Designing a minibinder against a Lachnospiraceae WXG100 family type VII secretion target

Target sequence: MLEKITDYEYAQIESAINGILGIRNNISQYILDSLFQSAESFNKNWKGEAETLFVGKLELLYNAISDTNTAAYNMAMSMSEQASEIYKKQNEK

Starting binder sequence: MTFLELIKDFYEFVKEFSNDVPDLLSEANKSKENKEEIVEKIAEKVEKFKEKKEEVKKELEKE

Predicted starting complex, target first:
Amino acid sequence: MLEKITDYEYAQIESAINGILGIRNNISQYILDSLFQSAESFNKNWKGEAETLFVGKLELLYNAISDTNTAAYNMAMSMSEQASEIYKKQNEK
Amino acid sequence: MTFLELIKDFYEFVKEFSNDVPDLLSEANKSKENKEEIVEKIAEKVEKFKEKKEEVKKELEKE
């Protein structure tokens, strides 16, 4: 069931959504780059089977976190669209 | 949970995730002995994110 959204609540929703999008950008810039740099550094200093397995795990984490980043973006866009529809409908006529 | 509360809850969760994972990665780069344990901790964070995403998705479908 759709609920009413006050002007104040709508502003808070937009602020939170913008916060999620900002964090999503930080994940892309810092976490994924840090994973890439860790794997690159590890590859330069590779010393055996245990380290090869660790690098493989880092690659799996990179992909999982990349999917997580995409999920956060899609969720933020969905929330934004839903909030806009609720707010717009309640203000008609 | 209200729509506003749901969005704020997800925001706080994503914020915590974005702080926790870089800290764990930094720790893993410094320590040879704990790397596998730290990678497992990061994997647990990713699994909790997936669980949280599905929880939020279900709540949005109710709203």
């Amino acid at each position: 069931m759709l609920e009413k959204i006050t002007d104040y609540e709508y502003a808070q929703i937009e602020s939170a959504i913008n916060g999620i999008l900002g964090i999503r950008n930080n994940i892309s810039q810092y976490i994924l780059d840090s994973l890439f740099q860790s794997a690159e550094s590890f590859n330069k200093n590779w010393k055996g089977e245990a380290e090869t397995l660790f690098v493989g795990k880092l690659e799996l984490l990179y992909n999982a976190i990349s999917d997580t980043n995409t999920a956060a973006y899609n969720m933020a866009m969905s929330m934004s669209e839903q909030a806009s529809e609720i707010y717009k409908k309640q203000n008609e006529k | 949970m209200t729509f506003l509360e749901l969005i704020k809850d997800f925001y706080e969760f994503v914020k915590e995730f974005s702080n926790d994972v870089p800290d764990l990665l930094s720790e893993a780069n410094k320590s040879k002995e704990n790397k596998e344990e730290i990678v497992e901790k990061i994997a647990e964070k990713v699994e909790k994110f997936k669980e949280k995403k599905e929880e939020v998705k279900k709540e949005l479908e109710k709203e």

Every structure and outcome described here comes from computation, and none from measurement.

Q: If the T2I and V14L variant were built, would it beat the starting design, our first baseline, at binding the target?

A: Probably not; they are predicted to be even, so neither edit is kept. In the binder's first helix, Leu14 reaches target Ile20 as well as the Ile23 that valine touched. Loop residue 2 loses its faint contact with target Glu3. Elsewhere, the binder gains packing on target Ile5, Ser34 and Met75, while its Phe17 leaves target Thr68, so gains and losses may cancel.

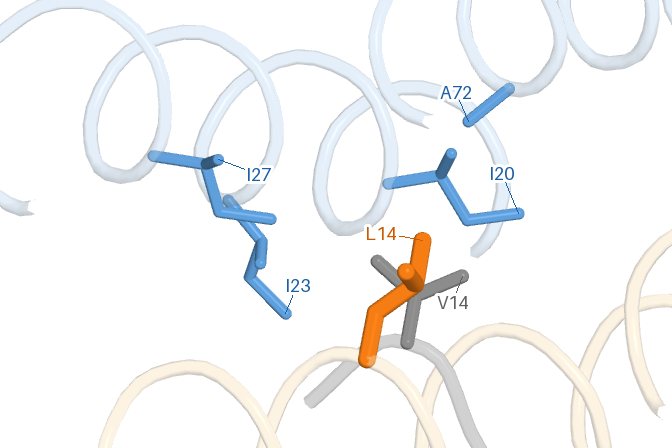
V14L near target Ile20 and Ile23, with the old side chain gray, the new one orange and target residues blue. The close-ups each come from a single predicted structure, whose polar contacts are dashed; the text goes by what most predictions agree on, which may be fewer bonds.

Q: Does the F17Y variant bind more tightly than the baseline?

A: Yes, it is predicted to bind more tightly, and it becomes the baseline. Tyr17, in the binder's first helix, keeps phenylalanine's packing against target Ile27 and Thr68 and adds a hydrogen bond to that threonine. The likely benefit is a polar partner for the threonine's hydroxyl with no sacrifice of the ring.

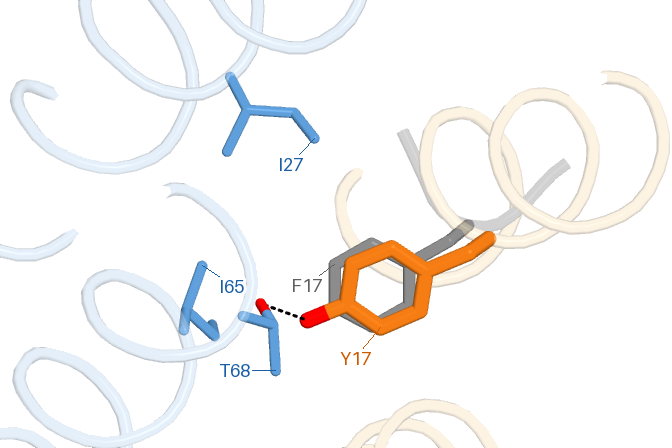
F17Y beside target Ile27, Ile65 and Thr68.

Q: What is the binding consequence of F3L?

A: Enhanced binding is predicted, and the edit is kept. At the start of the binder's first helix, Phe3 lay against target Ile13, Met79, Gln82, Ala83 and Ile86. Leucine retains only Gln82 and Ala83, but gains a backbone hydrogen bond to target Glu3, and another forms between binder Leu60 and target Gln82. A less bulky hydrophobic side chain may let the chains settle together better.

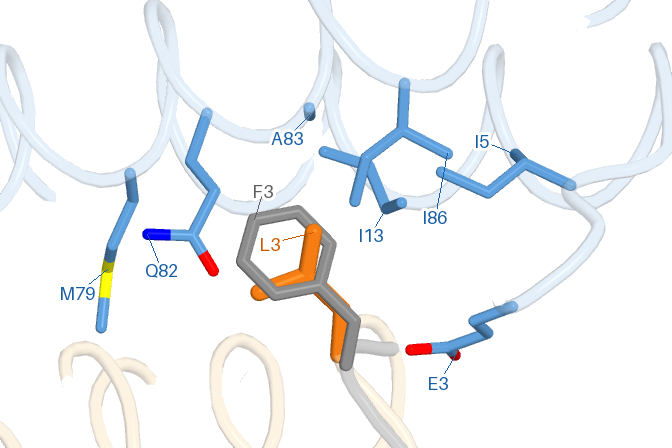
F3L among target Glu3, Ile13, Met79, Gln82, Ala83 and Ile86.

Q: Before E36H and I42V go on the order sheet, does the pair hurt binding?

A: No, it is predicted to be essentially neutral, and the baseline stands. Both edits lie in the binder's second helix. Residue 36 trades a salt bridge with target Lys57 for packing on target Phe54, perhaps an even exchange. Binder Val42 still reaches target Leu61, as isoleucine did.

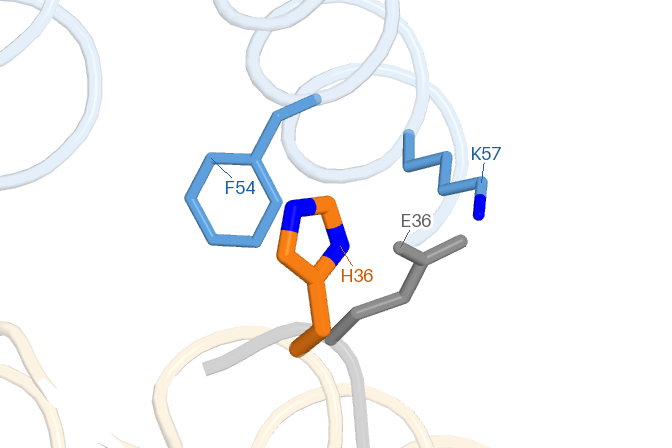
E36H with target Phe54 and Lys57.

Q: Is the binder worse than the baseline after A28L and E63H?

A: No, it is predicted to bind better, and both edits carry forward. In the binder's first helix, Ala28 had no stable partner, whereas leucine grazes target Phe54 and Leu58. At the binder's tail, Glu63 only brushed target Gln82, while histidine hydrogen-bonds to target Glu3. Binder Leu3 loses its packing on Gln82. Removing a negative charge near a glutamate could help, as could the added hydrophobic surface, but this trial cannot separate them.

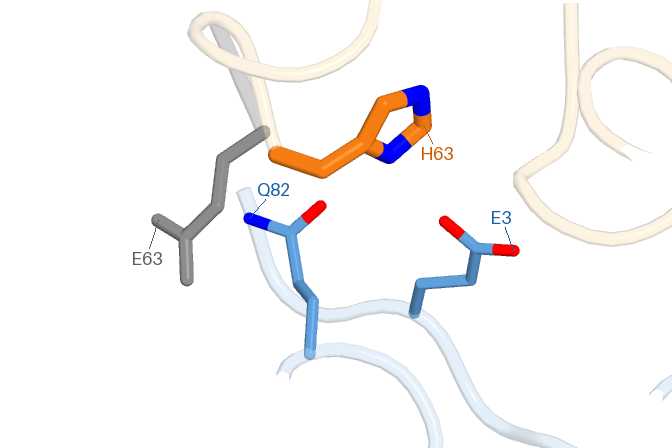
E63H with target Glu3 and Gln82.

Q: If the P22G variant were built, would it outdo the baseline?

A: Most likely, yes; predicted binding improves, making this the baseline. Binder Pro22 rested on target Ile31, which glycine hardly reaches, but binder Asn29 gains a hydrogen bond to target Ser34. Proline interrupts helical hydrogen bonding, so removing it may let the first helix lie more comfortably along the target.

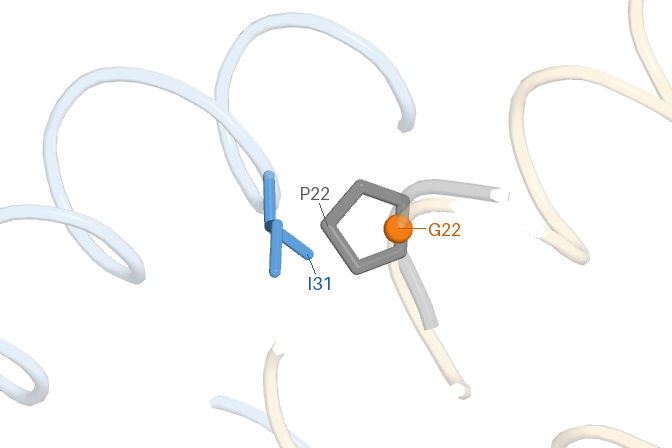
P22G next to target Ile31.

Q: Does I7V give tighter binding than the baseline?

A: No, binding is predicted to be just as tight, and isoleucine stays. Either side chain at this first-helix position meets target Ile13 and Met79. Binder Leu3 also picks up Ile13, possibly making up for the missing carbon.

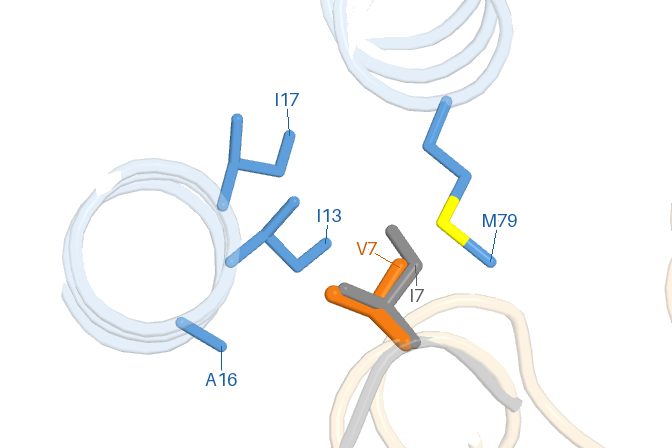
I7V with target Ile13, Ala16, Ile17 and Met79.

Q: What do L3D and Y17H together do to binding?

A: Greatly reduced binding is predicted, and both are discarded. Binder Leu3 had contacted target Glu3 and Ala83, and binder Tyr17 had engaged target Ile27 and Thr68. The variant cannot be placed reliably on the target, so its contacts are unknown. Aspartate might repel Glu3, and histidine might replace tyrosine's larger ring poorly, but neither edit can be blamed alone.

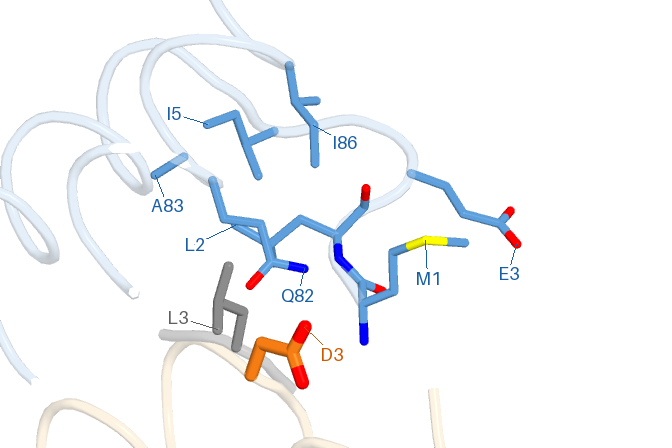
L3D with target Glu3, Ile5, Gln82 and Ala83.

Q: Would ordering I7V together with K8E cost any binding?

A: No, the predicted effect is about neutral, and the baseline is unchanged. Binder Val7 again holds target Ile13 and Met79, and binder Leu3 adds target Ile13 and Gln82. Binder Lys8 leaned on target Gln12, whereas glutamate only skims Gln12 and Ala16. Tolerance of a reversed charge suggests that the lysine contributes little.

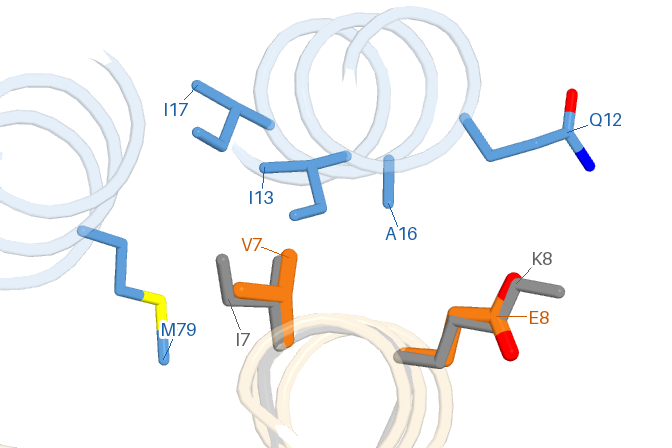
I7V and K8E near target Gln12, Ile13, Ala16 and Met79.

Q: Does N29D make a worse binder than the baseline?

A: No, it is expected to bind about the same, and asparagine remains. Late in the binder's first helix, Asn29 hydrogen-bonds to target Ser34 and Ser38. Aspartate keeps only the Ser38 bond. The Ser34 bond therefore looks dispensable, and is unlikely to explain the gain from P22G by itself.

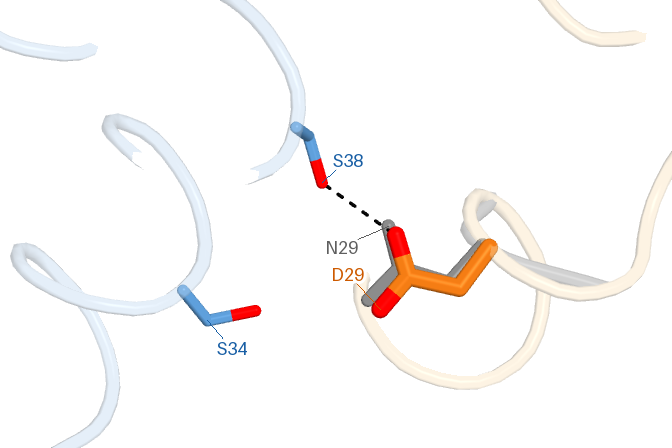
N29D beside target Ser34 and Ser38.

Q: Assuming the Y17F and L28K variant were made, would it beat the baseline?

A: Probably not; it is predicted to fall short, and both edits are dropped. Binder Phe17 still packs against target Ile27 and Thr68 but lacks the hydrogen bond. Binder residue 28 exchanges light contact with target Phe54 and Leu58 for a hydrogen bond to target Ser38. Meanwhile, binder Asn29 loses both serine bonds and binder Val46 leaves target Ala64. Undoing the favorable F17Y probably contributes, while the lysine's share is uncertain.

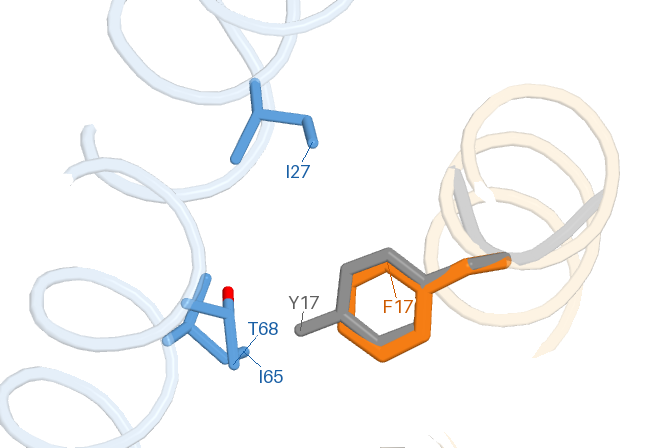
Y17F with target Ile27, Ile65 and Thr68.

Q: Does the K53E variant hold the target more tightly than the baseline?

A: No, about as tightly in the prediction, so it is not adopted. Lys53, in the binder's second helix, lies across target Ala71 and Met75, which the shorter glutamate scarcely meets. Neither partner is charged, which may explain the indifference to charge reversal.

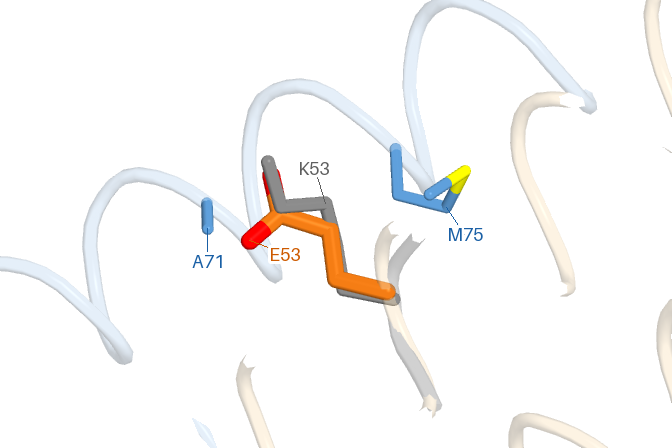
K53E near target Ala71 and Met75.

Q: How does L3A affect binding?

A: Reduced binding is predicted, so leucine stays. Binder Leu3 had a backbone hydrogen bond to target Glu3 and packed against target Ala83, while alanine makes no lasting contact. Binder Leu60 also loses its packing on target Ser78 and its backbone bond to target Gln82. Since leucine beats both phenylalanine and alanine, this site seems to prefer intermediate bulk.

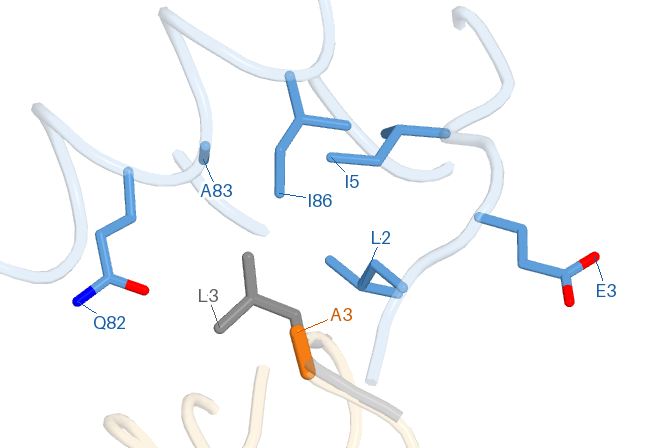
L3A with target Glu3, Gln82, Ala83 and Ile86.

Q: Before L25V is ordered, does it harm binding?

A: No, it is modelled as essentially neutral, and the baseline holds. In the binder's first helix, valine keeps leucine's contacts with target Ile31 and Leu35 and adds target Ser34. Either hydrophobic side chain appears to cover this patch adequately.

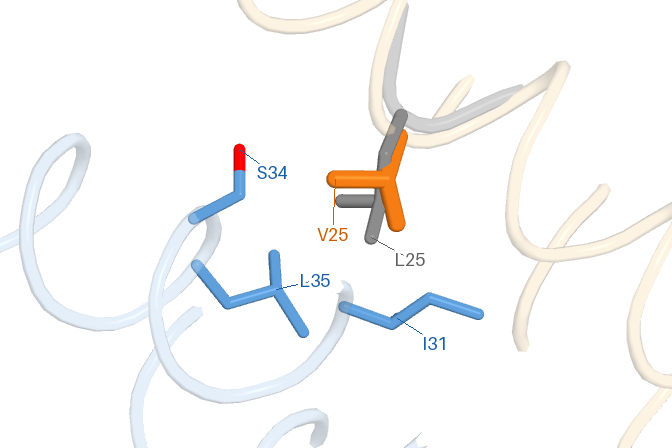
L25V beside target Ile31, Ser34 and Leu35.

Q: Is the binder worse than the baseline after F10N?

A: Yes, it is predicted to bind worse, and the edit is rejected. From the binder's first helix, Phe10 spans target Ile20, Ala72, Met75 and Met79. Asparagine keeps only Met79. A small polar amide is probably a poor cover for this broad nonpolar patch, and new contacts by binder Leu3 and Ile7 do not make up the loss.

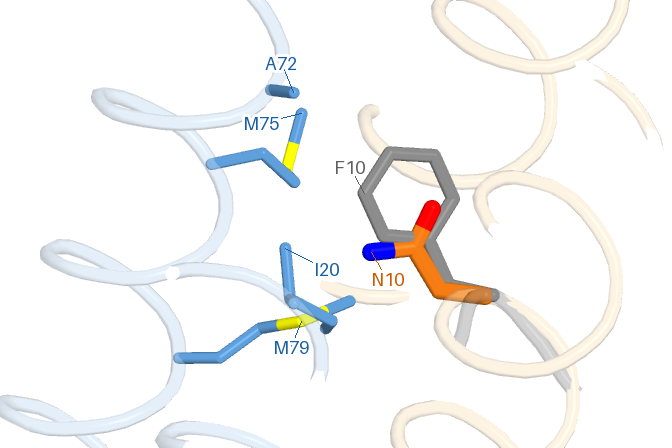
F10N among target Ile20, Ala72, Met75 and Met79.

Q: If the L4M variant were built, would it bind better than the baseline?

A: Probably not; the prediction puts them level, and leucine is retained. Early in the binder's first helix, both side chains touch target Glu9, Gln12 and Ile13, as befits their similar size and hydrophobicity. Binder Lys8 slips off Gln12 at no apparent cost.

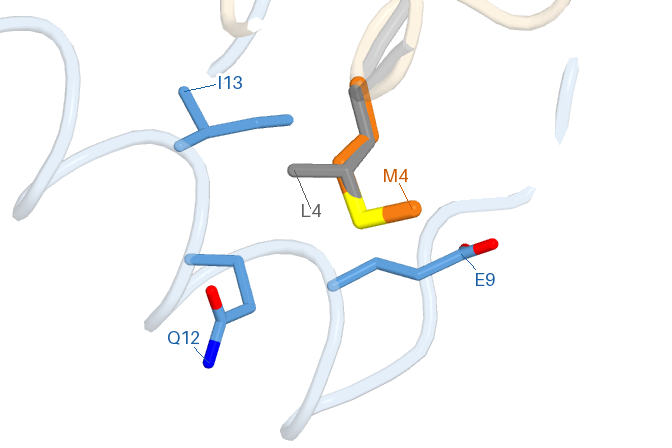
L4M with target Glu9, Gln12 and Ile13.

The best design overall carries F3L, F17Y, P22G, A28L and E63H, and is predicted to bind far better than the start, with a confidently modelled interface.

Final binder sequence: MTLLELIKDFYEFVKEYSNDVGDLLSELNKSKENKEEIVEKIAEKVEKFKEKKEEVKKELEKH

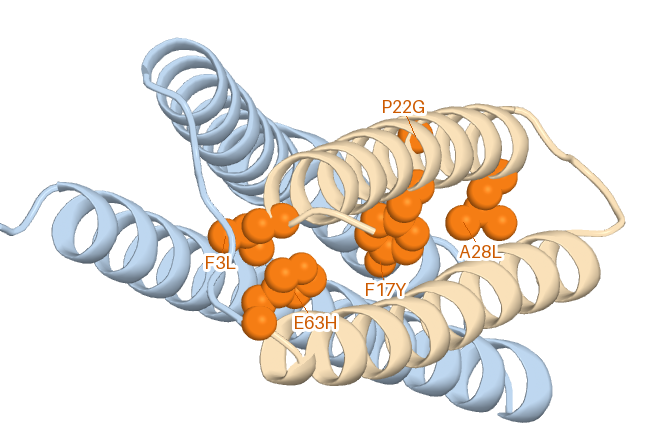
The whole final complex, with the target pale blue, the binder pale orange and the side chains that differ from the start as orange spheres.

The predictions favor a binder that covers the target's long hydrophobic surface and adds a few well-placed hydrogen bonds. On the binder, that means a medium hydrophobic side chain at position 3, a large nonpolar one at 10, tyrosine at 17 to pair with target Thr68, and glycine over proline at 22. Binder Leu28 and His63 are favored as a pair.

Binder positions 4, 7 and 25 accept the similar hydrophobic residues tried, as do 14 and 42 in paired edits, while charge changes at 8, 29, 36 and 53 make little predicted difference. The predictions argue against phenylalanine or alanine at 3, a small polar residue at 10, and the combinations of Phe17 with Lys28 and, above all, Asp3 with His17.